Scientist: The target is a CENP-V/GFA domain-containing protein from Hyphomicrobiales: MRIRTGSCLCGAVGYRVEGEPLRVGLCHCADCRKSSGSAFVFFAVWPRRAFSHSGEIATFAGRSFCPACGSRLFCLREDAAEIRLGSLDSPPTDLAGS

The starting antibody Fv, numbered sequentially along its heavy (H:) and light (L:) chains, is: VH: EVQLVESGGGLVQPGGSLRLSCAASGFTGGFTAAHWVRQAPGKGLEWVAYISYNVKDKYYADSVKGRFTISADTSKNTAYLQMNSLRAEDTAVYYCARWYDSGYITLFVLAYWGQGTLVTVSS VL: DIQMTQSPSSLSASVGDRVTITCRASQSINSFLAWYQQKPGKAPKLLIYSASRLQSGVPSRFSGSRSGTDFTLTISSLQPEDFATYYCQQYIDYPYTFGQGTKVEIK

Co-folded model of the target and the binder:
């Protein structure tokens, strides 16, 4: 799949990523648990140039979310975009099986 | 500033071939992704093809798939469209277009356009 | 493929008029919607991206809005240089697709 799209719960923020991720992972660290409200974060990383978003976001400590509905979406770094895979529009079953 | 210059258009018979070029200048950070968009006389815009900045991903509109090939010479910051088995319905002005791409941020919108080059496919 | 349905296909207006052009996507495209202006014999020029963000150098009389899959380009006070053809375009997925265009003519 060459394009994957994601969005917040209310639809005000969307994003797209192009190509396959550089890596896929799970994180159980305290920051990820507290920022997600889950026991872990299922994420994948794309090059920053393969990512763009639309709509207004808010950011705390590099973690971007929709200020209207609170959905946690991605973390942006200088050369990478880390996507919270639960925010994908299609279930990330092909990434979970890898 | 950013400039895109297409070349290679002309008159060709059905079944013939042409190669279009799009030379870019004013971008920083090397080759950026390239798009081709065409417009038949008196008609609207039709997206044709895309090649990614690392030249690994290529996509084509169904109307040209199997007949057109997009490629790039990254050292010259130049994209190409090889058009084979040309048909009358391929007659159009062909534009190259590029995303905004700062090396860090890509918007995926076609922010930069060349002047276009006319391809006429006629007996 | 995502179809973009643009209306009207043409309109006549006078300098100073408020002009509204609409575009509907056949499925959700979030706000990955652009508006272009094209004058005869020229390449398209980007006006609006992300549905409502004004491209650098574009006059503030141009604005864009989104309601679900319906998108609107508004020119608040039409100027002589605004007589042109306008296209919407989705860029959420390939193939990129355009509306059929709206020609804005002098009344």

Colleague: Every structure and binding effect we discuss is predicted by computation rather than measured.

Scientist: What does L:N30H, in CDR-L1, do?

Colleague: The predicted effect is positive, and this becomes the current lead. L:Asn30 simply rests against target Gly14. Histidine keeps that contact and adds hydrogen bonds to target Asp89 and the backbone of target Gly6, while the L:Ser31 backbone gains one to target Ser54. A ring that can both donate and accept hydrogen bonds probably suits this polar patch.

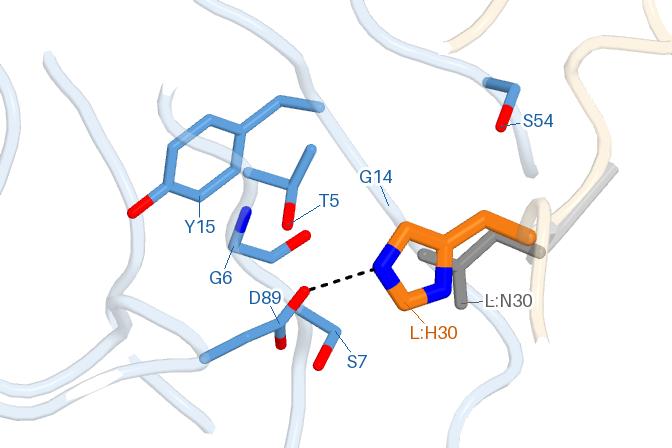
L:N30H is shown near target Gly6, Gly14, Ser54 and Asp89, with the old side chain gray, the new one orange and target residues blue. Here and below, any dashes link polar atoms that lie close in one sampled model; the description keeps to bonds found in a majority of the models.

Scientist: How about H:D57N, in CDR-H2?

Colleague: Predicted binding is essentially unchanged, so the current lead stays. Aspartate and asparagine both lie against target Met1, although L:Tyr94 loses its contact with that residue. The two side chains are similar in shape, and the charge seems to matter little in this setting.

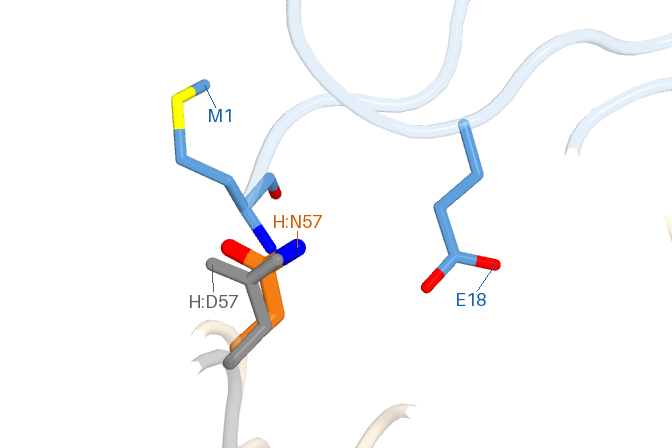
H:D57N is shown with target Met1 and Glu18.

Scientist: And H:I105E, which puts an acid into CDR-H3?

Colleague: It ranks about the same and is not kept. H:Ile105 only grazes target Arg48. Glutamate could in principle pair with that arginine, but it finds no lasting contact with the target. Placing opposite charges near each other does not ensure a salt bridge.

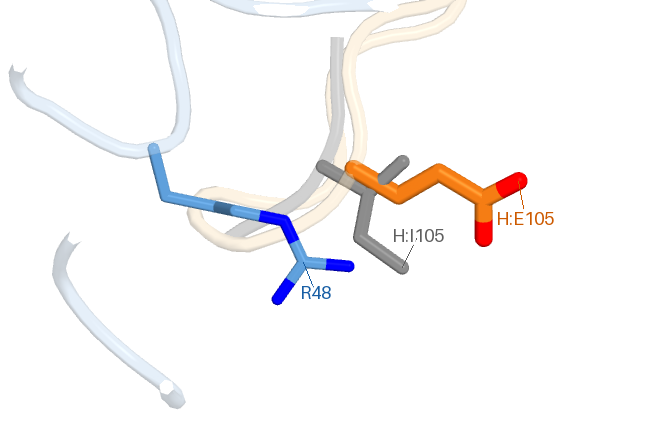
H:I105E is shown with target Arg48.

Scientist: This step combines H:Y53A in CDR-H2 with L:Y91R in CDR-L3. What happens?

Colleague: The design ranks far worse, and both mutations are dropped. In the current lead, H:Tyr53 lies against target Arg49 and the L:Tyr91 backbone hydrogen-bonds to target Arg16. The mutant cannot be placed reliably on the target, so its contacts are unknown. Alanine removes an aromatic surface and arginine may bring positive charge near target Arg16, but either or both could be responsible.

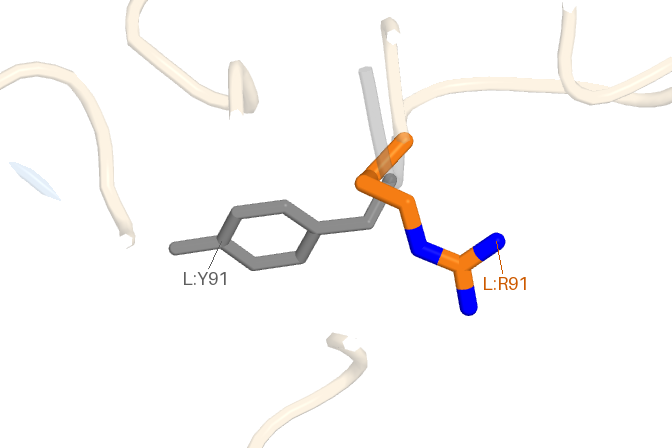
The site of L:Y91R is shown in close-up.

Scientist: What comes of L:Y96E, in CDR-L3?

Colleague: Predicted binding is reduced, so the tyrosine stays. L:Tyr96 hydrogen-bonds to target Arg16, whereas glutamate holds no stable contact despite its complementary charge. New backbone hydrogen bonds appear elsewhere, but L:Asp93 and L:Tyr94 lose their packing against target Ile3 and Met1, respectively, and H:Asp57 comes close to the likewise negative target Glu18. The cost may lie in accommodating the new acid and in these wider shifts.

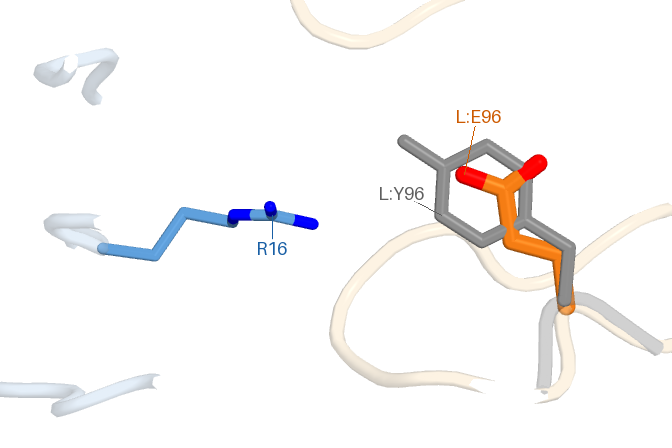
L:Y96E is shown with target Arg16.

Scientist: What about H:D57W in CDR-H2 together with H:F108Q in CDR-H3?

Colleague: The predicted effect is neutral, and neither is carried forward. Tryptophan lies against target Glu18 and Gly19 instead of Met1. H:Phe108 covers target Arg16, Ala50, Phe51 and Ser52; glutamine keeps only Arg16 and Ser52 but adds a hydrogen bond to that arginine, as do L:Tyr94 and the L:Ile92 backbone. New polar contacts may offset the lost aromatic packing, though the tryptophan could also be compensating.

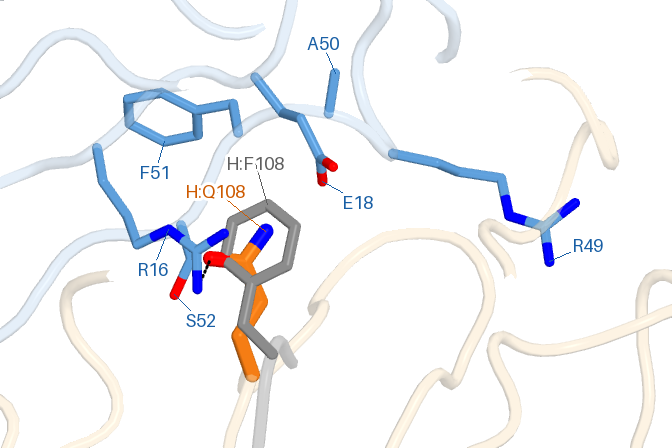
H:F108Q is shown with target Arg16, Ala50, Phe51 and Ser52.

Scientist: And H:F108K in CDR-H3, paired with L:S31Q in CDR-L1?

Colleague: Predicted binding is sharply reduced, and the current lead stands. No trustworthy arrangement of the complex emerges. Lysine replaces the ring lying against target Arg16 with a positive charge, so repulsion is plausible. However, glutamine might also disturb the backbone hydrogen bond from L:Ser31 to target Ser54, and this step cannot separate the two.

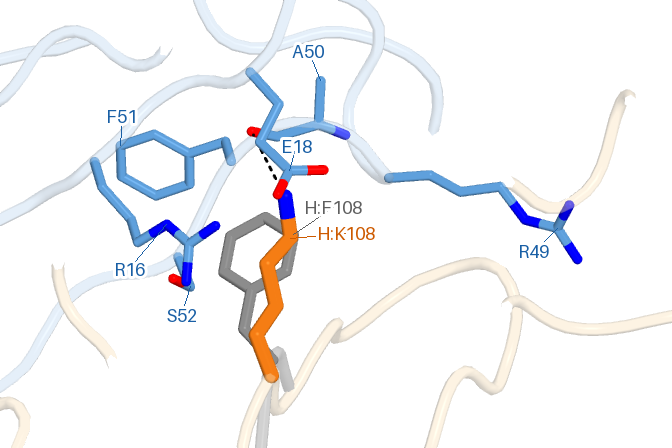
H:F108K is shown with target Arg16, Ala50, Phe51 and Ser52.

Scientist: How does H:W99D, in CDR-H3, fare?

Colleague: It ranks better and becomes the current lead. H:Trp99 only brushes target Glu18, and aspartate has no persistent target contact. The H:Gly103 backbone gains a hydrogen bond to target Arg49, and H:Phe108 reaches target Glu18. Yet the salt bridge from H:Asp101 to target Arg49 is lost, and H:Asp57 now sits near the like charge of target Glu18. These mixed changes do not clearly explain the gain, which may come indirectly from how the loop settles.

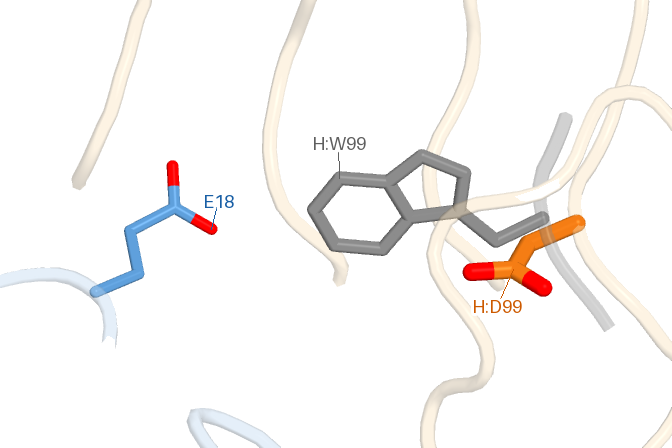
H:W99D is shown with target Glu18.

Scientist: What is the effect of L:Y94I, in CDR-L3?

Colleague: The modelled interface deteriorates, so the mutation is discarded. L:Tyr94 sits against target Ile3 and hydrogen-bonds to target Arg16. Isoleucine hardly reaches the former and has no hydroxyl for the latter. Neighbouring L:Asp93 also loses contact with target Ile3. This site appears to need the length and polar tip of tyrosine.

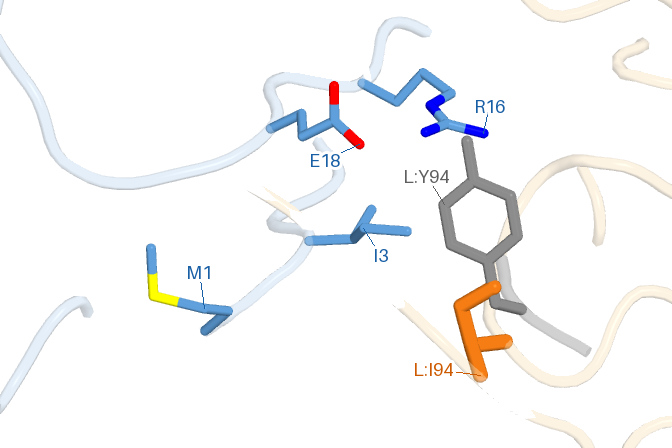
L:Y94I is shown with target Met1, Ile3, Arg16 and Glu18.

Scientist: And L:Y91W, in the same loop?

Colleague: Its predicted effect is negative, and the tyrosine is retained. Both residues hydrogen-bond to target Arg16 through the backbone, so the direct contact does not explain the difference. Elsewhere, the H:Gly103 backbone loses its bond to target Arg49. Perhaps the larger ring disturbs how the heavy and light loops fit together.

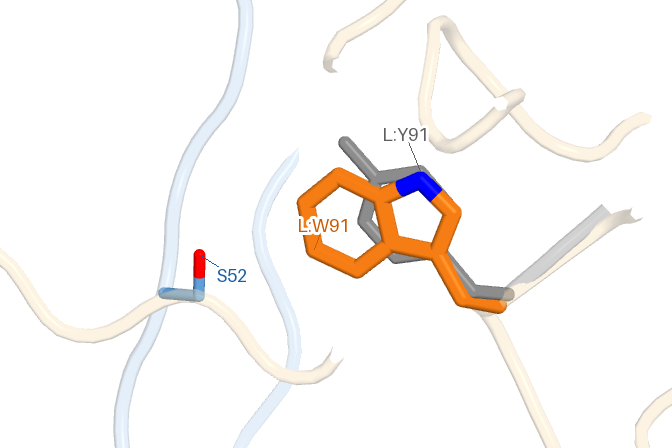
L:Y91W is shown with target Ser52.

Scientist: This step revisits H:D57N, now with L:S50N in CDR-L2. What is the result?

Colleague: The modelled interface improves, and both mutations enter the current lead. H:Asn57 only skims target Glu18, removing the close approach of two negative charges. L:Asn50 settles against target Ser54, which serine scarcely reaches. CDR-H3 trades some contacts for others, regaining the salt bridge from H:Asp101 to target Arg49 and adding backbone hydrogen bonds to target Arg48 and Ser52.

Relief of repulsion could explain the contrast with the earlier neutral H:D57N, made before the current lead had that charge clash. Still, neither mutation can be credited alone.

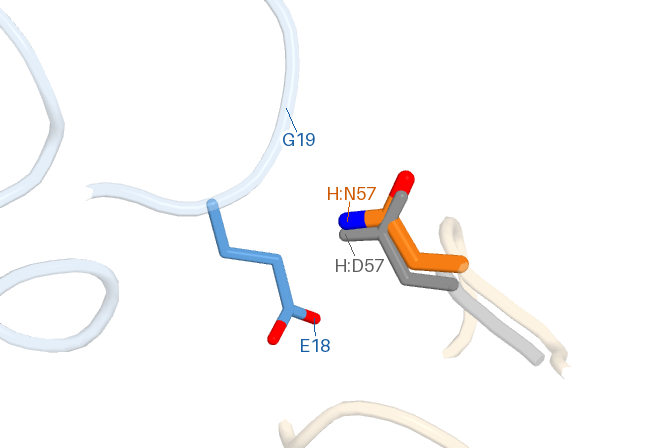
H:D57N is shown with target Glu18 and Gly19.

Scientist: What does H:D101L do in CDR-H3?

Colleague: It leaves predicted binding about unchanged, so the aspartate stays. The salt bridge to target Arg49 gives way to leucine packing against the same residue, while H:Gly29 and H:Thr106 gain hydrogen bonds to it. Arginine offers a hydrocarbon stem as well as a charged tip, which may be why either chemistry serves.

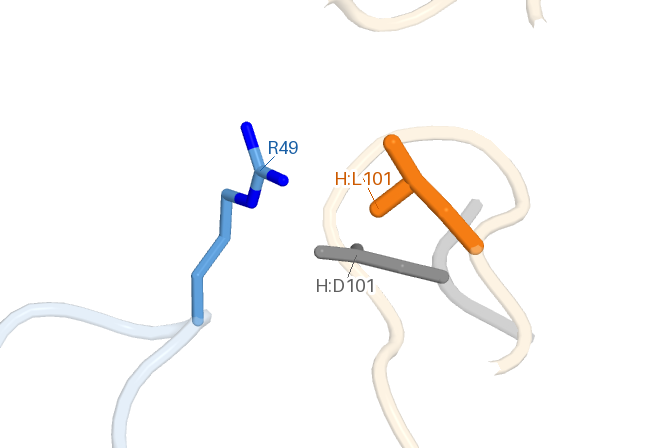
H:D101L is shown with target Arg49.

Scientist: And H:T106V, further along that loop?

Colleague: The ranking holds level, and the mutation is not adopted. Valine has nearly the shape of threonine and preserves both the packing against target Arg49 and the backbone hydrogen bond to target Ser52. The threonine hydroxyl therefore looks dispensable in the current lead.

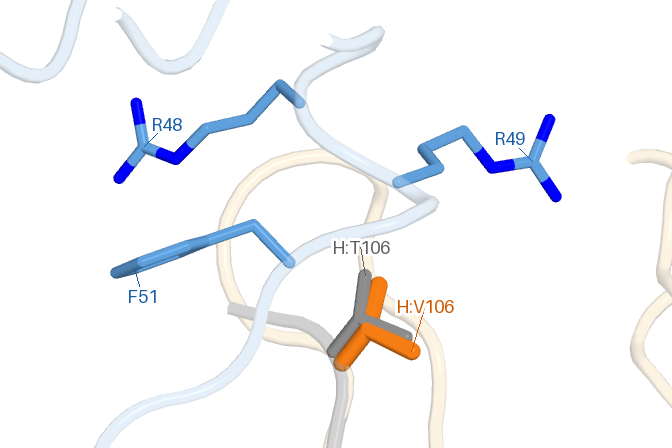
H:T106V is shown with target Arg48, Arg49 and Phe51.

Scientist: Back in CDR-L3, how does L:Y96N compare?

Colleague: The predicted effect is neutral, leaving the current lead in place. Asparagine loses the hydrogen bond to target Arg16 and makes no steady replacement. That suggests the earlier L:Y96E penalty owes more to introducing an acid than to losing this bond, although the two steps start from different leads.

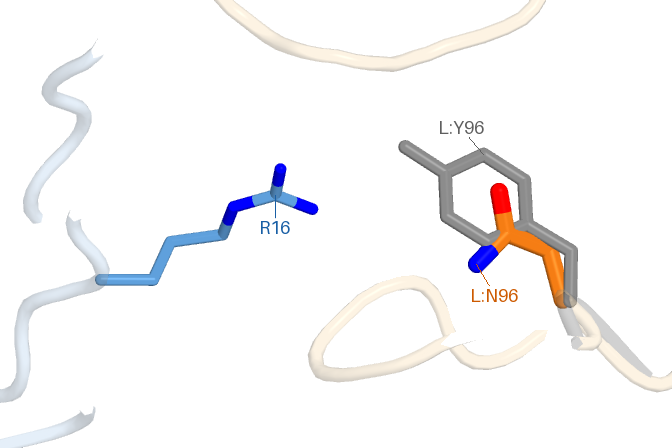
L:Y96N is shown with target Arg16.

Scientist: What about H:T106E in CDR-H3 with L:D93Y in CDR-L3?

Colleague: Together they rank worse, and neither is kept. H:Glu106 forms a salt bridge to target Arg49, but the one from H:Asp101 disappears, as does the backbone bond from H:Thr106 to target Ser52. Backbone bonds from H:Phe31 and H:Tyr104 to the target are also lost. L:Tyr93 keeps contact with target Ile3 and gains a hydrogen bond to target Thr5, but gives up the aspartate's salt bridge to target Arg2. The gains apparently fail to cover the losses, and either mutation could be the cause.

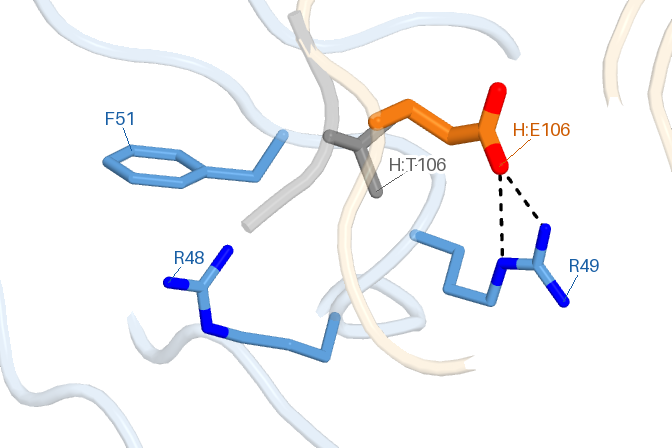
H:T106E is shown with target Arg48, Arg49 and Phe51.

Scientist: And the adjacent CDR-H3 mutations H:L107R and H:F108Y?

Colleague: Predicted binding is much the same, so the current lead remains. H:Arg107, like the leucine, makes only glancing contact with target Ser52. H:Tyr108 retains most of the ring's packing, exchanges target Phe51 for Glu18, and hydrogen-bonds to the backbone of target Ala50. Losses elsewhere in the loop, including the H:Asp101 salt bridge, may cancel any benefit.

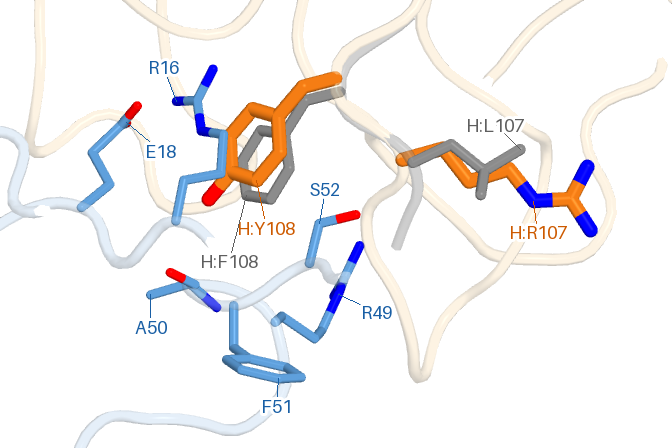
H:L107R and H:F108Y are shown with target Arg16, Glu18, Ala50, Phe51 and Ser52.

Scientist: Which design is best overall?

Colleague: The one carrying L:N30H, H:W99D, H:D57N and L:S50N. It ranks far better than the start, and its interface is predicted with confidence. Its sequence is: VH: EVQLVESGGGLVQPGGSLRLSCAASGFTGGFTAAHWVRQAPGKGLEWVAYISYNVKNKYYADSVKGRFTISADTSKNTAYLQMNSLRAEDTAVYYCARDYDSGYITLFVLAYWGQGTLVTVSS VL: DIQMTQSPSSLSASVGDRVTITCRASQSIHSFLAWYQQKPGKAPKLLIYNASRLQSGVPSRFSGSRSGTDFTLTISSLQPEDFATYYCQQYIDYPYTFGQGTKVEIK

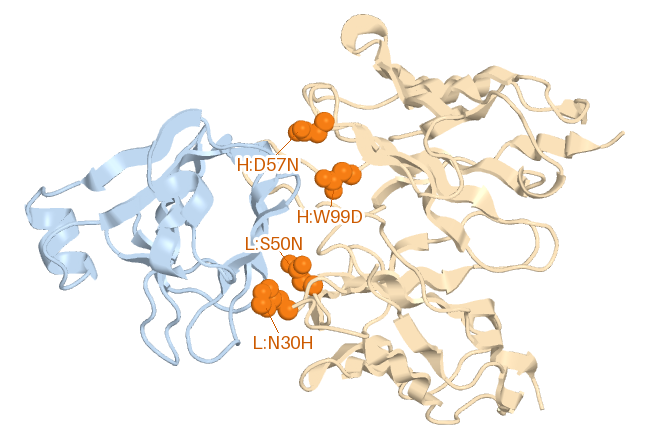
The whole final complex is shown with the target pale blue, the binder pale orange and the side chains that differ from the start as orange spheres.

Scientist: So what does this target want from a binder?

Colleague: The predictions favor aromatic and neutral polar side chains around the target strand bearing Arg16 and Glu18. L:Phe32 and H:Phe108 supply broad packing, while H:Tyr50 and L:Tyr94 add hydrogen bonds. They also favor histidine at L:30, reaching target Gly6 and Asp89, aspartate over tryptophan at H:99, and asparagines at H:57 and L:50, taken as a pair.

On the target's helix, Arg49 is held by H:Tyr53, H:Asp101 and H:Thr106. Leucine serves about as well at H:101, as does the similarly compact valine at H:106, so packing there seems as useful as charge.

The predictions argue against isoleucine at L:94, tryptophan at L:91 and glutamate at L:96. Positive charges replacing aromatics near target Arg16 also look risky, though that evidence comes only from paired mutations. Nor do they reward adding acids merely because target arginines are nearby: the glutamates tried either find no partner or form a salt bridge while an existing one is lost.